# Substitutions in a minibinder against an Enterococcus PemK/MazF toxin

A phenylalanine, set in a helix among leucine and isoleucine side chains, is the landmark of this site on a PemK/MazF family toxin, part of a type II toxin-antitoxin system from Enterococcus. A 90-residue minibinder meets the site through its helices 2, 3 and 5. All structures here are modelled, and every effect on binding is a computational judgment of the interface, not a measurement.

Target sequence: MQIDKSYVSNRDYRKGEIFEVYFPDDGSFAKFSIKGNHPAVVIQDSSFPRKTVLVVPITGLLDKFGNEKDLIPTDIMLSQTESFLTKDSIMKCEQISVLSRNDLGKRLGMLSSELIFLLDIQLMSVLELQNTVDQIVESEIIKRYGESDEEQGDIA

Starting binder: MRSIKEEVDEIIEFIDELGIRTAFALHALESGDVERLARYIRDRRRLEELLELYDRIKENYSDREVSRAFQEAYKRIPREFIEELRRLRR

Here is the predicted structure of the unmutated complex.
Amino acid sequence: MQIDKSYVSNRDYRKGEIFEVYFPDDGSFAKFSIKGNHPAVVIQDSSFPRKTVLVVPITGLLDKFGNEKDLIPTDIMLSQTESFLTKDSIMKCEQISVLSRNDLGKRLGMLSSELIFLLDIQLMSVLELQNTVDQIVESEIIKRYGESDEEQGDIA
Amino acid sequence: MRSIKEEVDEIIEFIDELGIRTAFALHALESGDVERLARYIRDRRRLEELLELYDRIKENYSDREVSRAFQEAYKRIPREFIEELRRLRR
């Protein structure tokens, strides 16, 4: 059986890598989503064959009038050195998008480990995972130490 | 007087004992989600102090200035956590 090369990427990718990407404007109801040519951060590894990849888009900090865009709590501001771009920008973590693996363009760089961790935190907030994370943390404390100090985060 | 960075740093120090969940508390604070914030800051007096501090910052600075200062504060949380994880792995 011959492997269908239409499903094989010609490059590996790692979570935190930044690529040039085209986001289609296909008339969808996602009217306020980022469209056109934008850098994007890959949010998963290519550790097994898959046809698609999840990304988060990056957009410039300034709007078309030269004013700073409004930020929301799940945004991540990126300096030029942090993003490998020519201007200060915003990673729009709430705009998780799916792309064909073959549609990743030029690789621009890699986020620092600190920024990848912040991306994880922001994605947890975007996906409303805070309560689940809290439950997992409490469960691990009980498992490792017996009766947990349930007041660990509350005491000044 | 004090810069917005120093006032935001005071908020971070106020809640930093939450460890990784400091970011969740900051999101709740910026979103006005007092119910969720109360799950992290169970002492009512401390919660009221935190809300007053945040309100004071919002009164003295533009929304854009506040958001920018919080974004810089978010960046500091991962450094501390990653360093802790490295110690635990050893």

Each design makes one substitution in the current lead, which at first is the starting binder, and is compared with that lead.

Design 1. L18A shortens a binder loop residue that has no stable contact with the target. Predicted binding is reduced. Ala18 makes no lasting contact either, but the binder moves, and its Arg68, Gln71 and Lys75 lose polar links to the target. The leucine may support the binder's own fold, although the contacts cannot establish this.

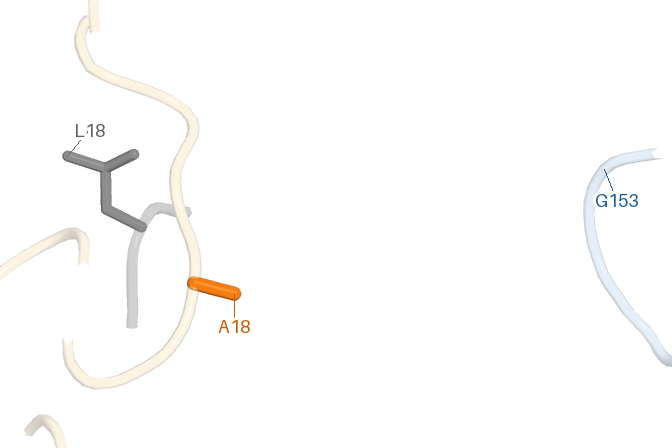
L18A near target Gly153, with the old side chain in gray, the new one in orange and target residues in blue. Throughout, dashed lines are the polar contacts of just the one model drawn; the text goes by what most predictions agree on, which may be fewer bonds.

Design 2. F24R replaces an aromatic ring in helix 2 that rests against target Met124, Gln130 and Val133. The variant is a far poorer predicted binder. No reliable placement emerges for it, so new contacts cannot be assigned. A charged arginine is probably ill suited to this largely nonpolar patch, where it would have to shed water with little compensation.

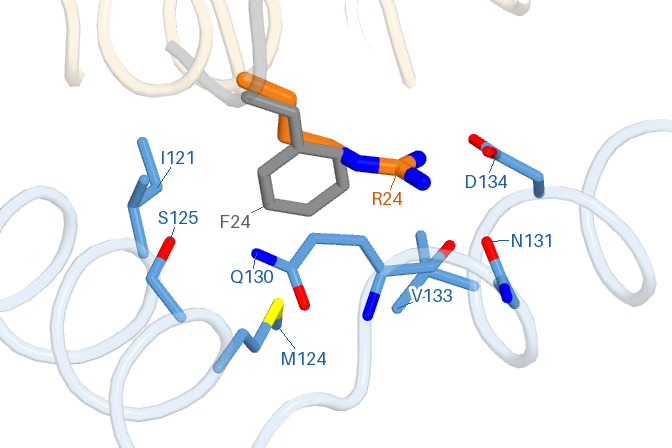
F24R overlaid on the earlier pose, with target residues including Met124, Gln130 and Val133.

Design 3. R36L alters helix 3, where the arginine forms a salt bridge with target Glu128, lies against Gln130 and hydrogen bonds to Asn131. The calculation disfavors the change, and the modelled arrangement becomes uncertain. Leucine offers neither charge nor a side-chain hydrogen bond, which likely makes it a poor partner for this polar surface.

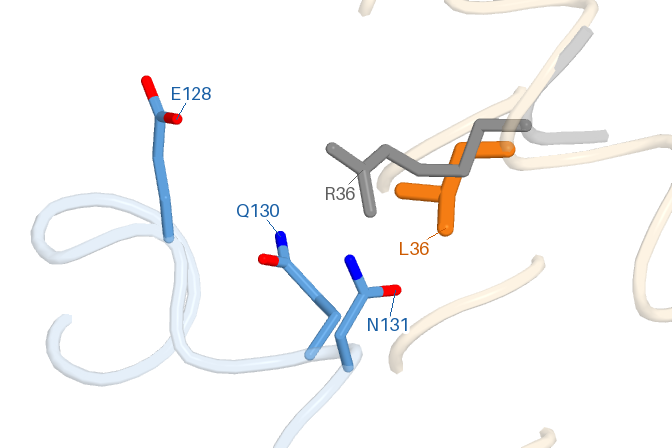
R36L beside target Glu128, Gln130 and Asn131.

Design 4. I20T puts a smaller, polar residue in helix 2, where isoleucine contacts target Phe117 and Ile121. The result is a poorer predicted binder. Thr20 only grazes target Val137 as the binder repositions. Binder Arg21, Ala23 and His27 find new partners while Glu30, Arg68 and Gln71 lose contacts. Threonine seems unable to replace the isoleucine's hydrophobic packing.

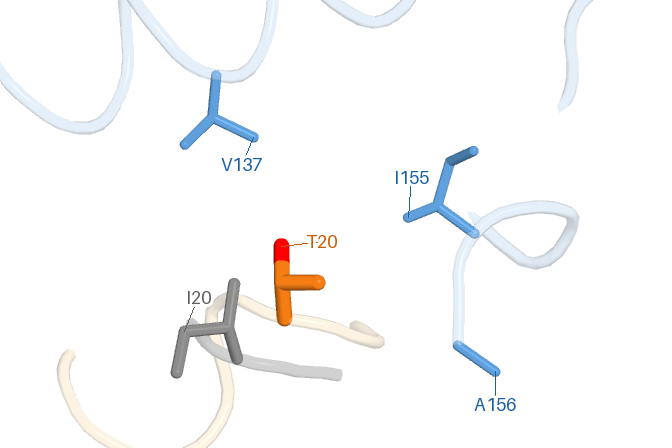
I20T with the old binder overlaid on the new pose, near target Val137, Ile155 and Ala156.

Design 5. E30N shortens and neutralizes a helix 2 side chain that leans on target Pro73. Predicted binding is reduced. Asn30 hardly reaches the proline, and binder Arg21 loses its salt bridge to target Asp134. Shorter reach may contribute, but it does not readily explain the loss elsewhere.

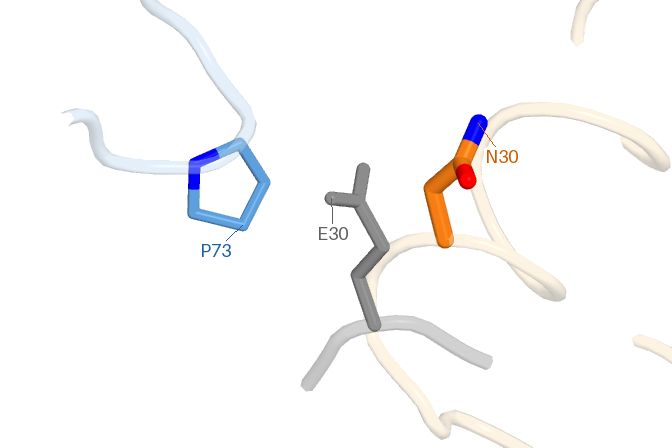
E30N next to target Pro73.

Design 6. H27K exchanges a helix 2 histidine, in contact with target Pro73 and Ser125, for a flexible amine. Predicted binding is essentially unchanged, and the histidine stays. Lys27 keeps the Ser125 contact and hydrogen bonds to target Gln122 and the Pro73 backbone. The binder shifts, its Arg64 gaining salt bridges while its Glu30, Arg68 and Gln71 give up contacts, so gains and losses may cancel.

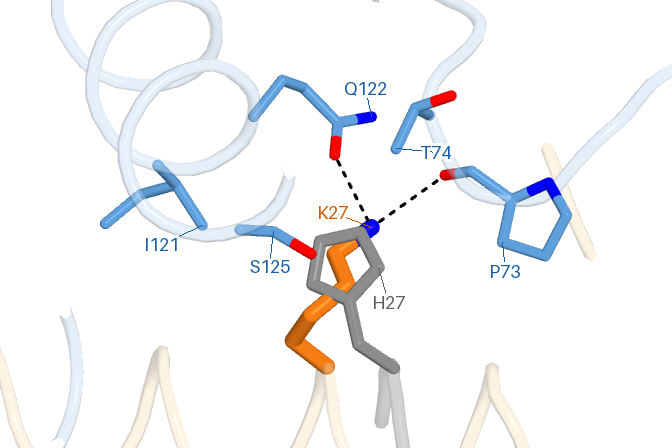
H27K with target Pro73, Thr74, Ile121, Gln122 and Ser125.

Design 7. P78A removes a proline from helix 5, where it sits against target Glu114, Phe117 and Leu118. Predicted binding is improved, and this design becomes the current lead. Ala78 retains only the Leu118 contact, while binder Arg86 gains a hydrogen bond to target Ser113 and a salt bridge to Glu114. Proline lacks the backbone NH that a regular helix uses, so alanine may let the helix settle more comfortably against the target.

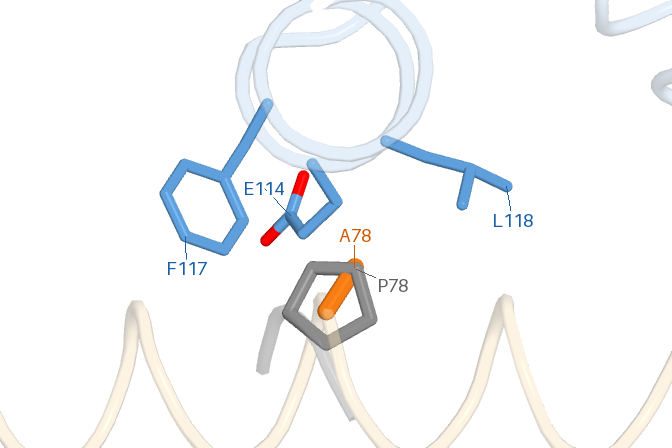
P78A facing target Glu114, Phe117 and Leu118.

Design 8. R86S, made with Ala78 in place, removes the helix 5 arginine that has just engaged target Ser113 and Glu114. The calculation shows no clear preference, so Arg86 is kept. Ser86 has no persistent partner, but binder Arg79 now pairs with Glu114. One arginine apparently covers for the other, which also suggests that the gain from P78A does not depend on Arg86 itself.

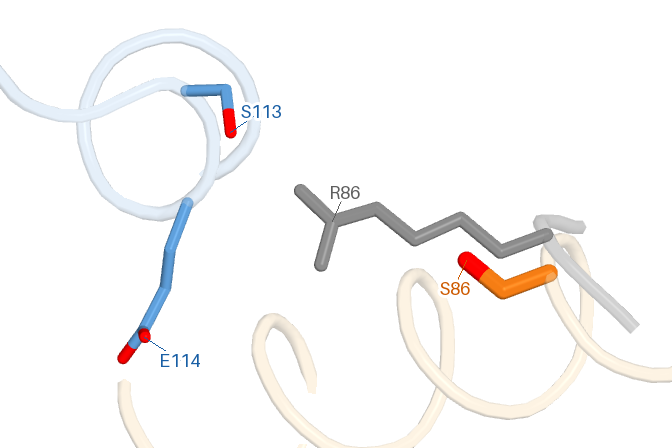
R86S near target Ser113 and Glu114.

Design 9. K75M takes the charge off a helix 5 residue that pairs with target Glu82 and hydrogen bonds to the Met77 backbone. This design is disfavored by the calculation. Met75 lies against target Glu114 and Leu115 instead, and binder Ser67 and Arg86 lose their contacts. Methionine has similar length but no amine, and its packing probably fails to repay the lost polar interactions.

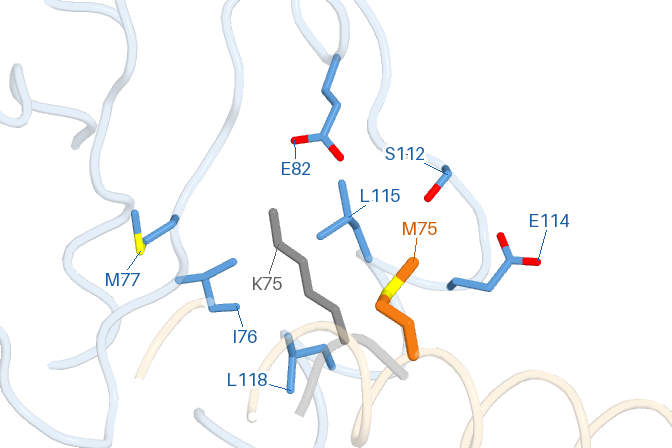
K75M among target residues including Met77, Glu82, Glu114 and Leu115.

Design 10. R68K changes the helix 5 arginine that forms a salt bridge with target Glu68 and touches Met77. Predicted binding stays about level, and the current lead stands. Lys68 reproduces both interactions, although binder Arg86 loses its hydrogen bond to target Ser113. Either long, positive side chain appears adequate here.

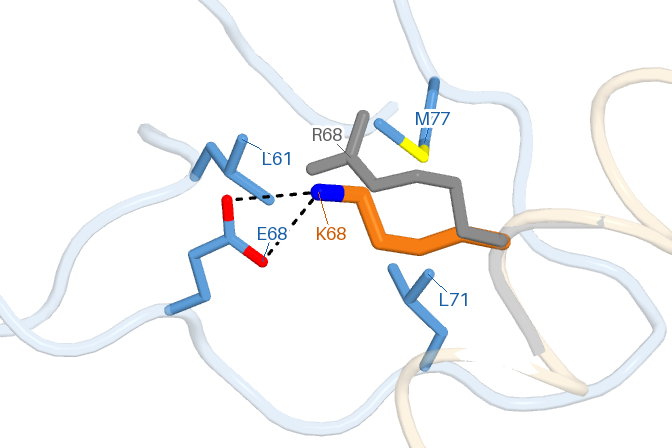
R68K with target Leu61, Glu68, Leu71 and Met77.

Design 11. R68D puts a short acid in place of the same arginine, the partner of target Glu68 and Met77. The variant is a poorer predicted binder. Asp68 merely brushes Met77 and the binder is displaced, with its Arg64 trading polar links for contact with that methionine. Taken with the lysine result, this points to a need for positive charge, reach or both, since aspartate removes them together.

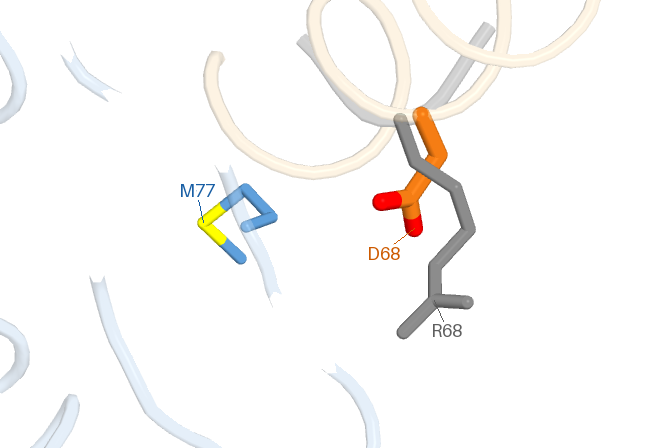
R68D with the old binder overlaid on the new pose, beside target Met77.

Design 12. Y74W enlarges a helix 5 aromatic residue that rests on target Leu118. Predicted binding is reduced. Trp74 still meets Leu118, but binder Ala78 moves from that leucine to target Glu114 and Phe117, and binder Ile82 loses touch with Phe117. The bulkier ring may disturb neighboring packing without gaining a partner of its own.

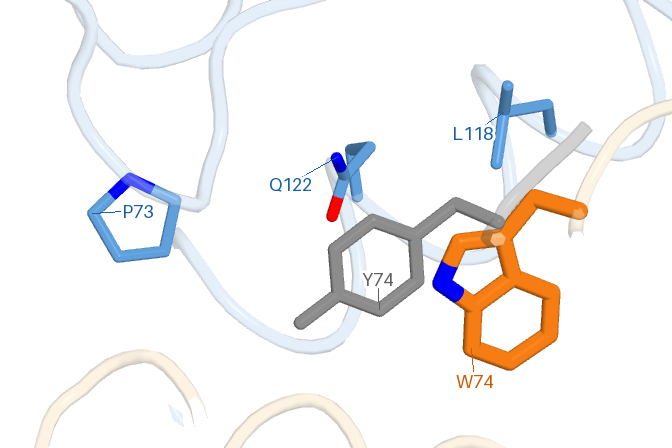
Y74W with target Pro73, Leu118 and Gln122.

Design 13. S67K lengthens a small helix 5 residue whose only partner is target Leu71. The calculation favors it, and Lys67 joins Ala78 in the current lead. The lysine lies along target Leu71, Asp75 and Met77 and hydrogen bonds to the backbone of Pro73 and Asp75. Its hydrocarbon stem and terminal amine probably reach surface and carbonyl oxygens that serine cannot. The binder also resettles, bringing its Ala23, His27 and Ser31 into new contacts, while its Glu30 leaves target Pro73 and its Arg36 parts from target Glu128.

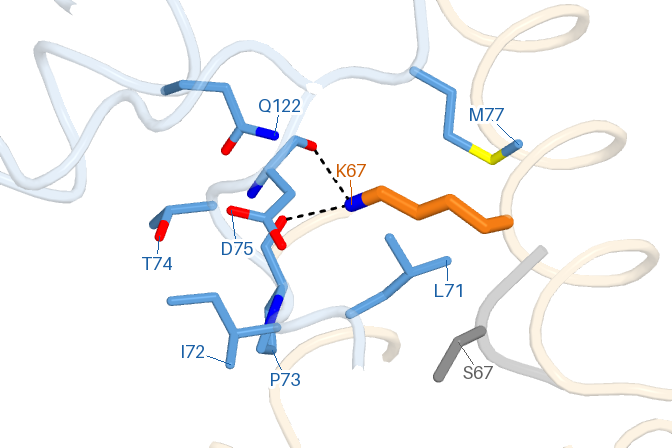
S67K with target residues including Leu71, Pro73, Asp75 and Met77.

Design 14. In this new lead, Q71M replaces a helix 5 glutamine that nestles against target Ile76, Met77 and Leu118 and hydrogen bonds to the Met77 backbone. Predicted binding is sharply reduced. Binder Met71 still touches Ile76 and Leu118 but loses Met77 altogether, and binder Ala23, His27 and Arg64 also lose packing contacts. Despite the nonpolar surroundings, the amide's bond to the target backbone likely helps hold the helix in position.

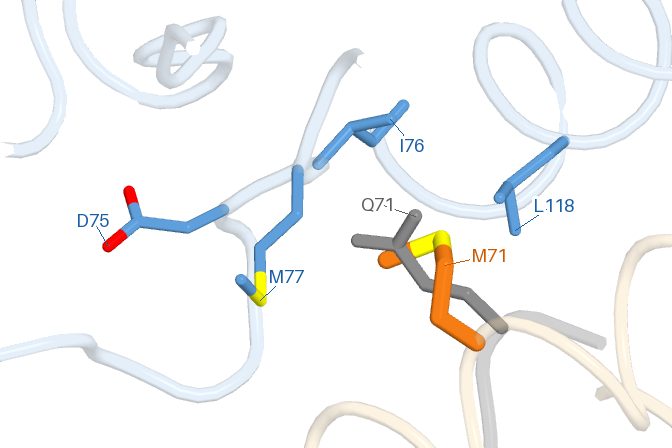
Q71M with target Asp75, Ile76, Met77 and Leu118.

Design 15. I82Y introduces an aromatic ring in helix 5, where the isoleucine now only skims target Ser113. The design is a better predicted binder and becomes the current lead. Tyr82 packs against both Ser113 and Phe117, and binder Arg21 gains a hydrogen bond to the backbone of target Asp134. The larger side chain plausibly fills space that isoleucine leaves open beside the phenylalanine.

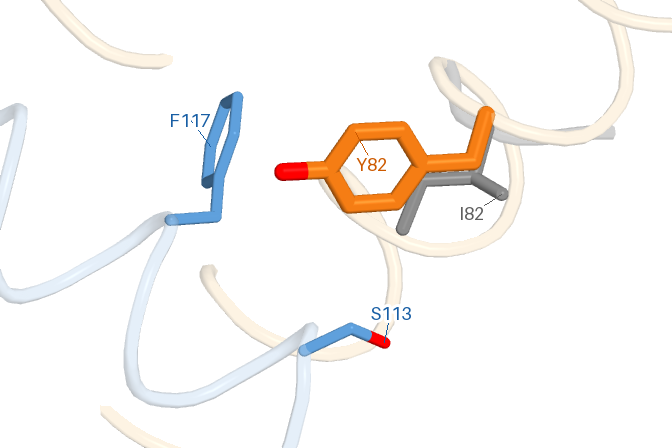
I82Y beside target Ser113 and Phe117.

The best design overall carries S67K+P78A+I82Y. It is a much better predicted binder than the starting sequence, and its interface is modelled with confidence.

Final binder: MRSIKEEVDEIIEFIDELGIRTAFALHALESGDVERLARYIRDRRRLEELLELYDRIKENYSDREVKRAFQEAYKRIAREFYEELRRLRR

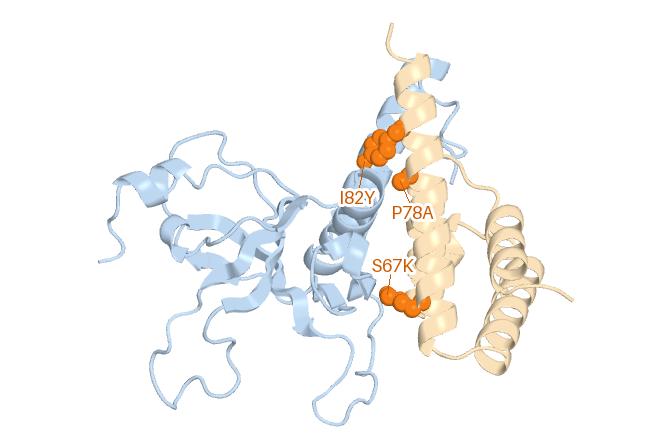
The whole final complex, with the target in pale blue, the binder in pale orange and side chains that differ from the start as orange spheres.

On this target, the predictions favor hydrophobic cover for the helical surface formed by Phe117, Leu118, Ile121, Met124 and Val133. The binder supplies it with Ile20 and Phe24 from helix 2, and with Tyr74, a small helix-forming Ala78 and an aromatic Tyr82 from helix 5. Around this surface they favor polar side chains with reach. Binder Lys67 and Gln71 bond to the target backbone between Pro73 and Met77, binder Lys75 pairs with target Glu82, and binder Arg36 meets target Gln130 and Asn131. Binder position 68 accepts arginine or lysine, and positions 27 and 86 tolerate the alternatives tried.

The calculations argue against polar or charged replacements at binder positions 20 and 24, nonpolar ones at 36, 71 and 75, an acid at 68, tryptophan at 74 and proline at 78. They also disfavor L18A and E30N, for less clear reasons. Above all, they favor matching each side chain to its patch, with nonpolar packing on the target's helices and hydrogen-bond donors where its backbone is exposed.